Designing a nanobody against LolA

The target is LolA, an outer membrane lipoprotein carrier protein from Alphaproteobacteria. The site poses a mixed chemical problem: an isoleucine and a proline lie among charged side chains and exposed backbone groups. A binder has to cover the nonpolar surface while compensating the polar groups for the water they lose. All structures and outcomes here come from computation, not from experiment.

Target sequence: MLARERCSFKMRIFRTLSAPFRGMLAAGLISFLVPAQLAAQSADETKLIARAEQAITDLITLKAKFIQVSSDGSLGEGRVYFRRPHQLRLDYENPATLSIVTSSVWVYVDDKIDKFVQALPVSETPFVPLLSETVSFRSQDVKTSASFEDGIVSVRLDKDTGEGAGRLLLEFDANSWQLRRWVITDALGITTTVTLQNPVYGEKLANRLFKVPSYQN

Starting nanobody: QVQLVESGGGLVQAGGSLRLSCAASGFTFSKAVVHWYRQAPGKEREWVAAINTGTGSTHYADSVKGRFTISRDNAKNTVYLQMNSLKPEDTAVYYCNVEVFSASGPNKDYWGQGTQVTVSA

Co-folded model of the target and the binder:
Amino acid sequence: MLARERCSFKMRIFRTLSAPFRGMLAAGLISFLVPAQLAAQSADETKLIARAEQAITDLITLKAKFIQVSSDGSLGEGRVYFRRPHQLRLDYENPATLSIVTSSVWVYVDDKIDKFVQALPVSETPFVPLLSETVSFRSQDVKTSASFEDGIVSVRLDKDTGEGAGRLLLEFDANSWQLRRWVITDALGITTTVTLQNPVYGEKLANRLFKVPSYQN
Amino acid sequence: QVQLVESGGGLVQAGGSLRLSCAASGFTFSKAVVHWYRQAPGKEREWVAAINTGTGSTHYADSVKGRFTISRDNAKNTVYLQMNSLKPEDTAVYYCNVEVFSASGPNKDYWGQGTQVTVSA
Repeated sequence: MLARERCSFKMRIFRTLSAPFRGMLAAGLISFLVPAQLAAQSADETKLIARAEQAITDLITLKAKFIQVSSDGSLGEGRVYFRRPHQLRLDYENPATLSIVTSSVWVYVDDKIDKFVQALPVSETPFVPLLSETVSFRSQDVKTSASFEDGIVSVRLDKDTGEGAGRLLLEFDANSWQLRRWVITDALGITTTVTLQNPVYGEKLANRLFKVPSYQN
Repeated sequence: QVQLVESGGGLVQAGGSLRLSCAASGFTFSKAVVHWYRQAPGKEREWVAAINTGTGSTHYADSVKGRFTISRDNAKNTVYLQMNSLKPEDTAVYYCNVEVFSASGPNKDYWGQGTQVTVSA
């Protein structure tokens, strides 16, 4: 399901831009008393973001069942395994169609139907905030906001550039700060909601879970 | 060579306390996760607690939460398990497990020999 052909994604990348001076020619000669136009985050919002960063930093291991629902009507279920830093595994089950395994640099997508492994740079995925050794939701290319409602803390990360463009929403229980759910919105506006069930934290996870899959060619 | 030596076990009455130590050598101590496991006779090995030696982050099994505290002393390359309010059901051999982080492969995994904890009624 996730491994559909993405012709439009490839087409957006290949525009060469001779843009090293484009913005400078137009904008550099105008008034310079423009105050910072980014809305300042409230003190409460900043604290929620920092606490969510700490909640991810505090993970050692996480394993859980998951249920996945996409806005295009797709359903999925399986198991998630997270071993900080760098190592995430998603196994789609019933039927076993797909696994995702990460390292510090690569995300490996194992298509079990076609028996093919695709590698993507971690930097091009929404998983970066969960996988990095130093957790920061605040970077140059990412707009971050947070809110609290009905016992849930939501942290939203928006990346507006063509490469890796999309939105990640992380939901935490406000009392335990356990990660409950994430929502990924891709560049086409399709949302995928992954809800964790029966999470277990801190137990040792077997090395075999993070082994890069291969098919003998 | 990696070495793990557990110590601090013994016989204690219910309600008492013990502190276990796991002294480690042969790897970069701050790049690891240390677990405590325990195994009672006739039972499967049970996870107790974990600490990331770099970040100081900790997790506990529900059965020991609030009674046990895992901690580290990176200057001594040692992890401790402070066990308070001990119950007879805490009787087991306690094992130190170290996972050493690997940049490109599976974490390297090492076990100590274990130390006996016996809690009498």

Residues are numbered sequentially along each chain, not by an antibody scheme. Substitutions are always in the binder, and target residues are marked as such.

1. Q: The substitutions are N to Y at position 52 in CDR2 and E to T at position 99 in CDR3. N52 rests against target I60, and E99 forms a salt bridge with target R83. Does predicted binding drop relative to the starting design? A: Yes, it drops sharply. The variant cannot be placed reliably on the target. Threonine cannot keep the salt bridge and tyrosine adds considerable bulk, so either could be responsible.

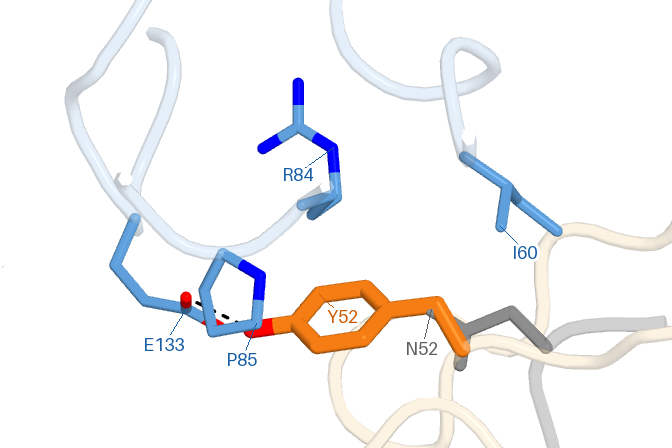
N to Y at position 52 near target I60, R84, P85 and E133, with the old side chain gray, the new one orange and target residues blue. The close-ups each come from a single predicted structure, whose polar contacts are dashed; only those that persist from model to model count as bonds in the text.

2. Q: This trial combines I to V at position 51 in CDR2 with E to G at position 99 and F to Y at position 101 in CDR3. I51 grazes target I60, E99 meets target R83 and K204, and F101 lies against target P85. Should the variant be expected to bind worse than the starting design? A: Yes, far worse, and no dependable binding geometry emerges. Losing the acid at 99 is a plausible cause, though it is not isolated here.

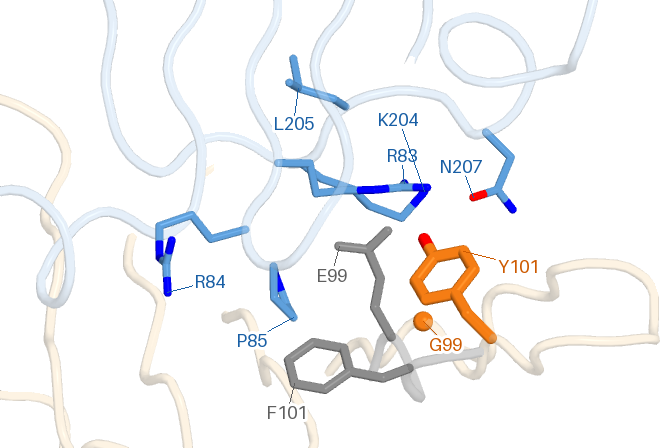
F to Y at position 101 and E to G at position 99, overlaid on the earlier pose near target R83, P85 and K204.

3. Q: S57 in CDR2 hydrogen-bonds to target D58. If I introduce S to L at position 57, does predicted binding go down? A: Yes, by a large margin, leaving the binder's placement uncertain. Leucine puts a larger, nonpolar group beside a carboxylate, which probably suits it poorly compared with a hydroxyl.

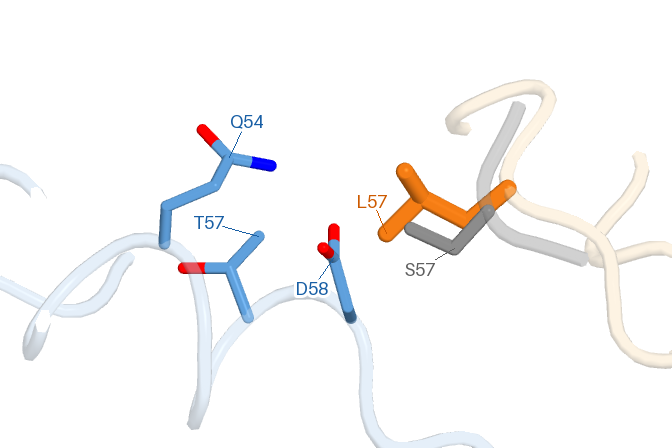
S to L at position 57 beside target Q54, T57 and D58.

4. Q: Consider H to T at position 59 in CDR2. The histidine hydrogen-bonds to the backbone of target D58 and lies against target I60, Y201 and G202. Does modelled binding drop? A: Yes, steeply, and the complex is poorly defined. Threonine is probably too short to reach that backbone or cover the same surface.

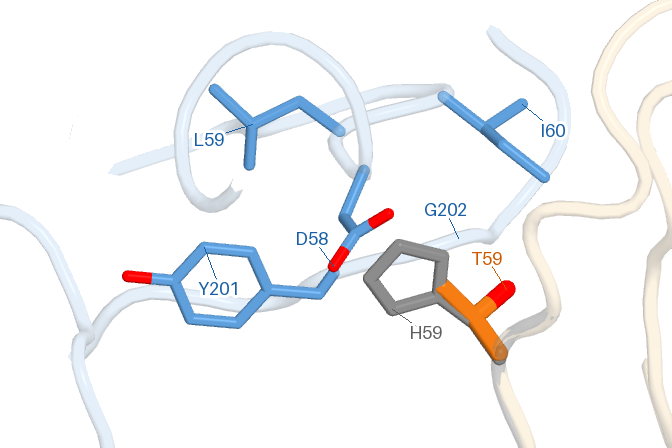
H to T at position 59, overlaid on the earlier pose near target D58, I60, Y201 and G202.

5. Q: A50 in CDR2 makes only faint contact with target I60 and G202. With A to Y at position 50, should we expect worse binding than from the starting design? A: Yes, much worse. No trustworthy pose is found, perhaps because a space that holds a methyl group cannot take an aromatic ring.

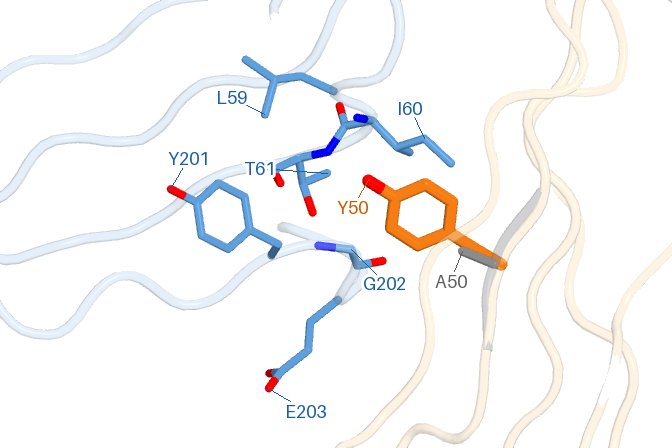
A to Y at position 50, overlaid on the earlier pose near target I60, T61 and G202.

6. Q: H35 in CDR1 sits against target K204. If I introduce H to Y at position 35, does predicted binding go down? A: No, it goes up, and this becomes the best design so far. Y35 still touches target K204, which gains a hydrogen bond from binder N97. Binder E99 now forms a salt bridge with that lysine and shifts its packing to target R83. The tyrosine may help by settling the lysine among its polar partners.

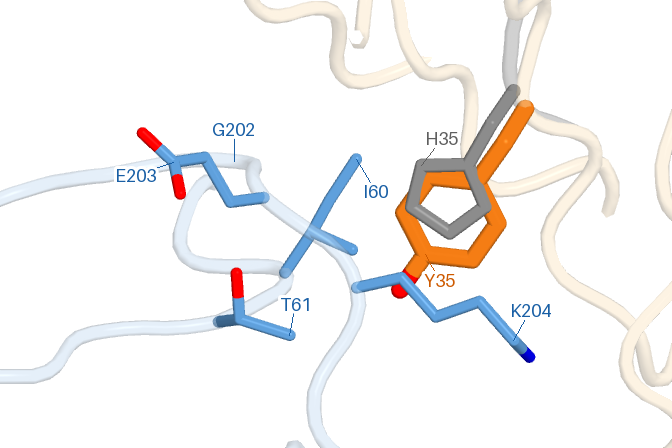
H to Y at position 35 beside target G202, E203 and K204.

7. Q: Judge N to D at position 52 together with F to W at position 101. The old residues touch target I60 and P85, respectively. Does computed binding drop? A: No, it climbs, and both substitutions are carried forward. D52 stays against target I60 and W101 covers target P85 and H86, although binder E99 loses its packing against target R83. The broader ring may supply the gain, but its effect cannot be separated from that of the new acid.

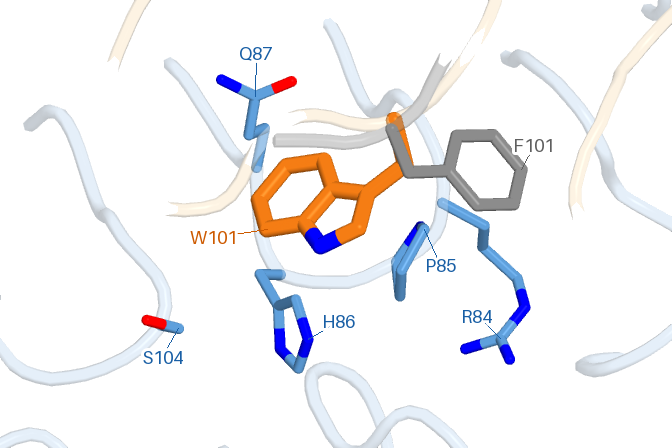
F to W at position 101 beside target P85, H86 and Q87.

8. Q: Next come D to N at position 52, E to D at position 99 and W to Y at position 101. D52 touches target I60, E99 pairs with target R83 and K204, and W101 covers target P85 and H86. Is the variant expected to bind worse than the best design so far? A: No, it is expected to bind better, and all three are kept. N52 retains the contact, and the shorter D99 holds both salt bridges. Y101 extends its packing to target Q87, which also gains a hydrogen bond from binder N107. A better-seated CDR3 is a reasonable explanation, with no single substitution earning the credit.

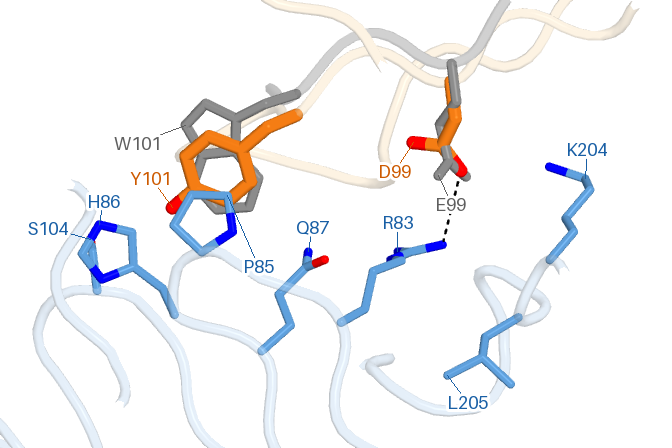
W to Y at position 101 and E to D at position 99 near target R83, P85, H86, Q87 and K204.

9. Q: Y35 lies against target E203 and K204, A50 skims target I60 and G202, and S57 hydrogen-bonds to target D58. If I introduce Y to V at position 35, A to V at position 50 and S to A at position 57, does predicted binding go down? A: Yes, it falls a long way, with no reliable complex. The lost ring, the lost serine hydroxyl and the added bulk at 50 could each contribute.

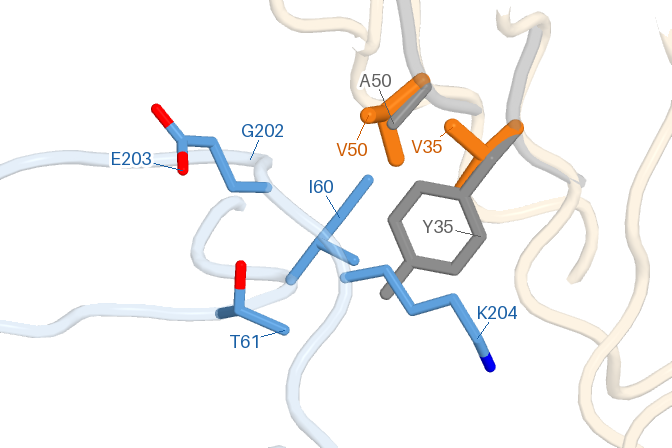
Y to V at position 35 and A to V at position 50, overlaid on the earlier pose near target I60, G202, E203 and K204.

10. Q: Take V to L at position 33 in CDR1, where valine contacts target I60. Does modelled binding drop? A: No, it holds about steady, and V33 stays. L33 reaches target R83 as well as I60, binder K31 gains a salt bridge with target E133, and binder A50 settles against target I60 and G202. Leucine seems to preserve the nonpolar match, but the extra contacts bring no clear benefit.

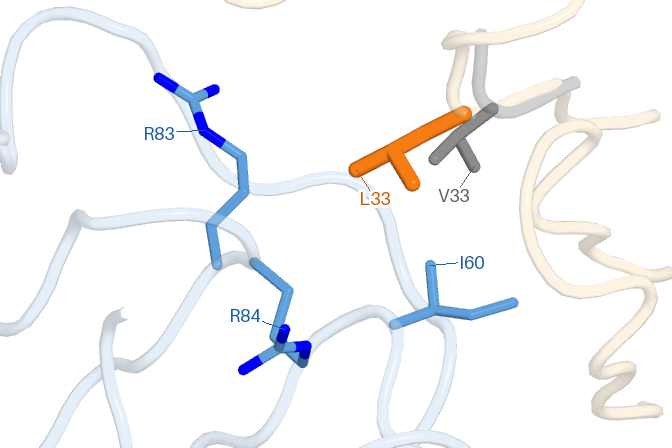
V to L at position 33 beside target I60, R83 and R84.

11. Q: This trial pairs Y to Q at position 35 with N to D at position 107 in CDR3. Y35 contacts target E203 and K204. N107 touches target R83 and hydrogen-bonds to target Q87 and, through its backbone, to target N207. Should we expect worse binding than from the best design so far? A: Yes, far worse, and the pose is uncertain. Glutamine lacks the flat ring and aspartate lacks the amide's hydrogen-bond donor, so either loss may matter.

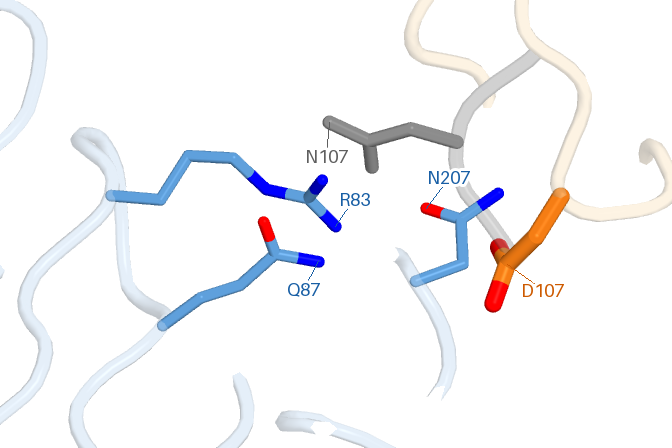
N to D at position 107, overlaid on the earlier pose near target R83, Q87 and N207.

12. Q: If I introduce S to R at position 57, replacing the hydroxyl that bonds to target D58, does predicted binding go down? A: Yes, it drops. R57 forms a salt bridge with target D58, but binder T55 loses contact with target T57, and binder H59 with target Y201. The charge is complementary, yet the long side chain appears to unsettle its neighbours.

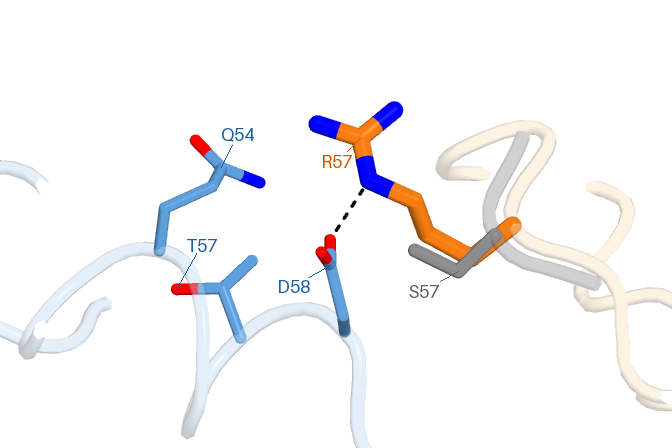
S to R at position 57 beside target Q54, T57 and D58.

13. Q: Judge V to I at position 33, I to V at position 51 and D to E at position 109 in CDR3. V33 rests on target I60, I51 only brushes it, and D109 forms a salt bridge with target K204. Does computed binding drop? A: Yes, heavily. I33 adds contact with target R83, V51 remains marginal, E109 keeps the bridge, and binder K31 pairs with target E133. However, binder Y101, P106 and W111 lose contact with target Q87, N207 and K204, respectively. The longer acid may displace CDR3, although the other substitutions cannot be ruled out.

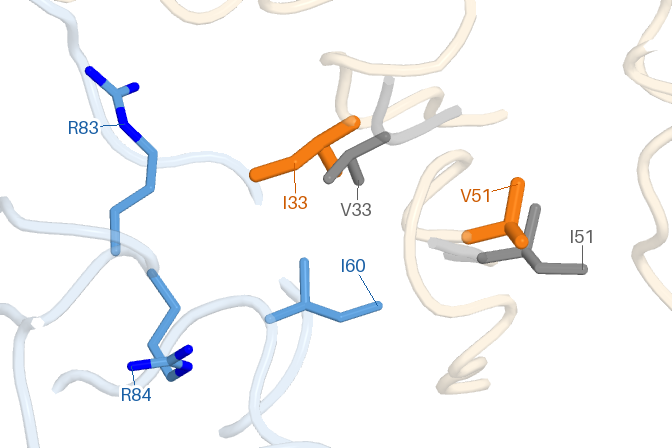
V to I at position 33 and I to V at position 51 near target I60, R83 and R84.

14. Q: Here the substitutions are S to D at position 57 and Y to L at position 101. S57 bonds to target D58, and Y101 spans target P85, H86 and Q87. Is the variant predicted to bind worse than the best design so far? A: Yes, much worse, without a convincing placement. D57 would probably repel target D58, and leucine may cover the proline region less well than a ring.

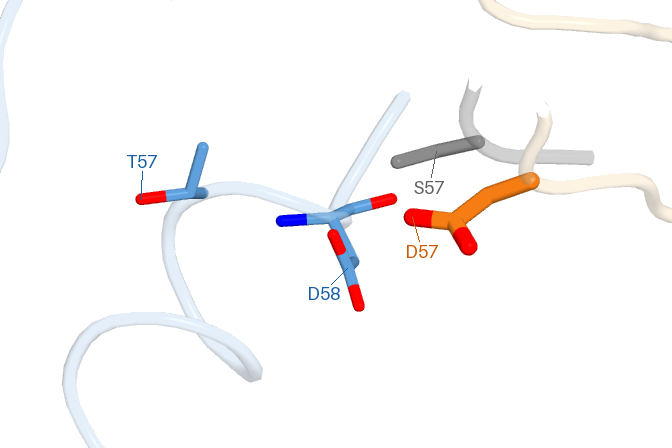
S to D at position 57 beside target T57 and D58.

15. Q: H59 bonds to the backbone of target D58, while N97 and D109 in CDR3 hold target K204. If I introduce H to E at position 59, N to Q at position 97 and D to G at position 109, does predicted binding go down? A: Yes, sharply, and the new contacts cannot be read with confidence. Possible causes are the loss of histidine's donor and ring, an overlong amide at 97, and the missing charge at 109.

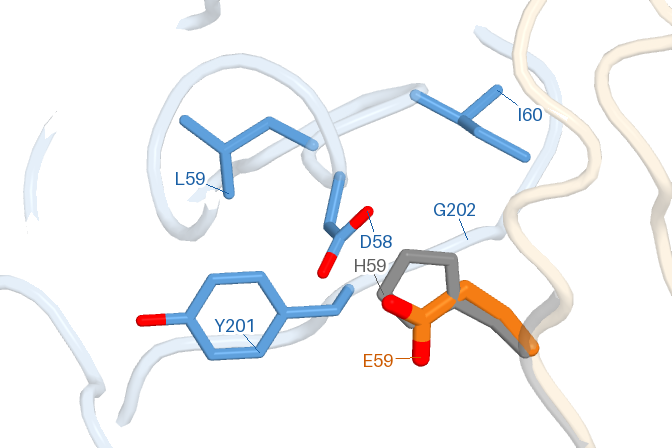
H to E at position 59, overlaid on the earlier pose near target D58, I60, Y201 and G202.

16. Q: Consider D to N at position 99 with N to L at position 107. D99 pairs with target R83 and K204, and N107 meets target R83, Q87 and N207. Does modelled binding drop? A: Yes, greatly, with no well-defined complex. Sizes change little, which points to the lost charge at 99, the lost side-chain hydrogen bond at 107, or both.

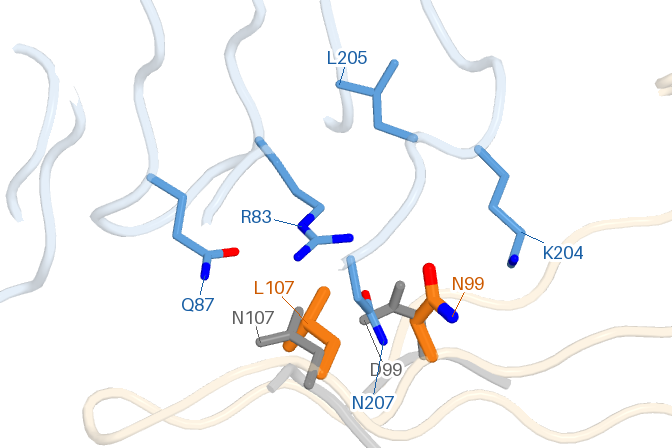
N to L at position 107 and D to N at position 99 near target R83, Q87, K204 and N207.

17. Q: N52 rests against target I60. With N to F at position 52, should we expect worse binding than from the best design so far? A: Yes, far worse. F52 keeps that contact and reaches target R84, P85 and E133, while binder A50 gains contact with target G202. These added contacts do not explain the decline, though a nonpolar ring may be costly beside charged groups.

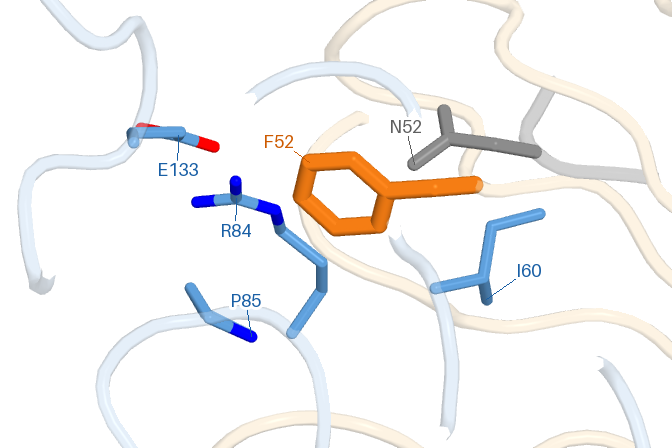
N to F at position 52 beside target I60, R84, P85 and E133.

The overall best design comes from trial 8. It carries H to Y at position 35, E to D at position 99 and F to Y at position 101, with position 52 back to asparagine. Its interface is modelled with confidence, and it is predicted to bind far better than the start.

Final sequence: QVQLVESGGGLVQAGGSLRLSCAASGFTFSKAVVYWYRQAPGKEREWVAAINTGTGSTHYADSVKGRFTISRDNAKNTVYLQMNSLKPEDTAVYYCNVDVYSASGPNKDYWGQGTQVTVSA

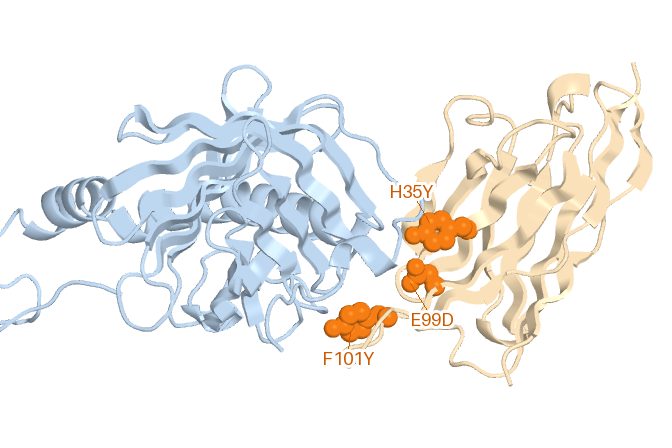
The whole final complex, with the target pale blue, the binder pale orange and the side chains that differ from the start as orange spheres.

The predictions favor a binder that surrounds target K204 with rings and polar partners: Y35, framework Y37 and W111, the amide of N97, and the acids D99 and D109. D99 also pairs with target R83. Every variant lacking an acid at 99 fares much worse, though each carries other substitutions too. Nearby, the favored arrangement has an aromatic residue at 101 over target P85, H86 and Q87, with binder N107 bonding to that glutamine.

Around target D58, I60 and G202, the predictions favor a small hydroxyl at binder position 57, histidine at 59, valine or leucine at 33, and compact residues at 50 and 52, with framework W47 bonding to the target backbone. They argue against bulky rings at 50 or 52, long or nonpolar side chains at 57, and removing the CDR3 acids, and they give no reason to prefer a substitution merely because it adds contacts.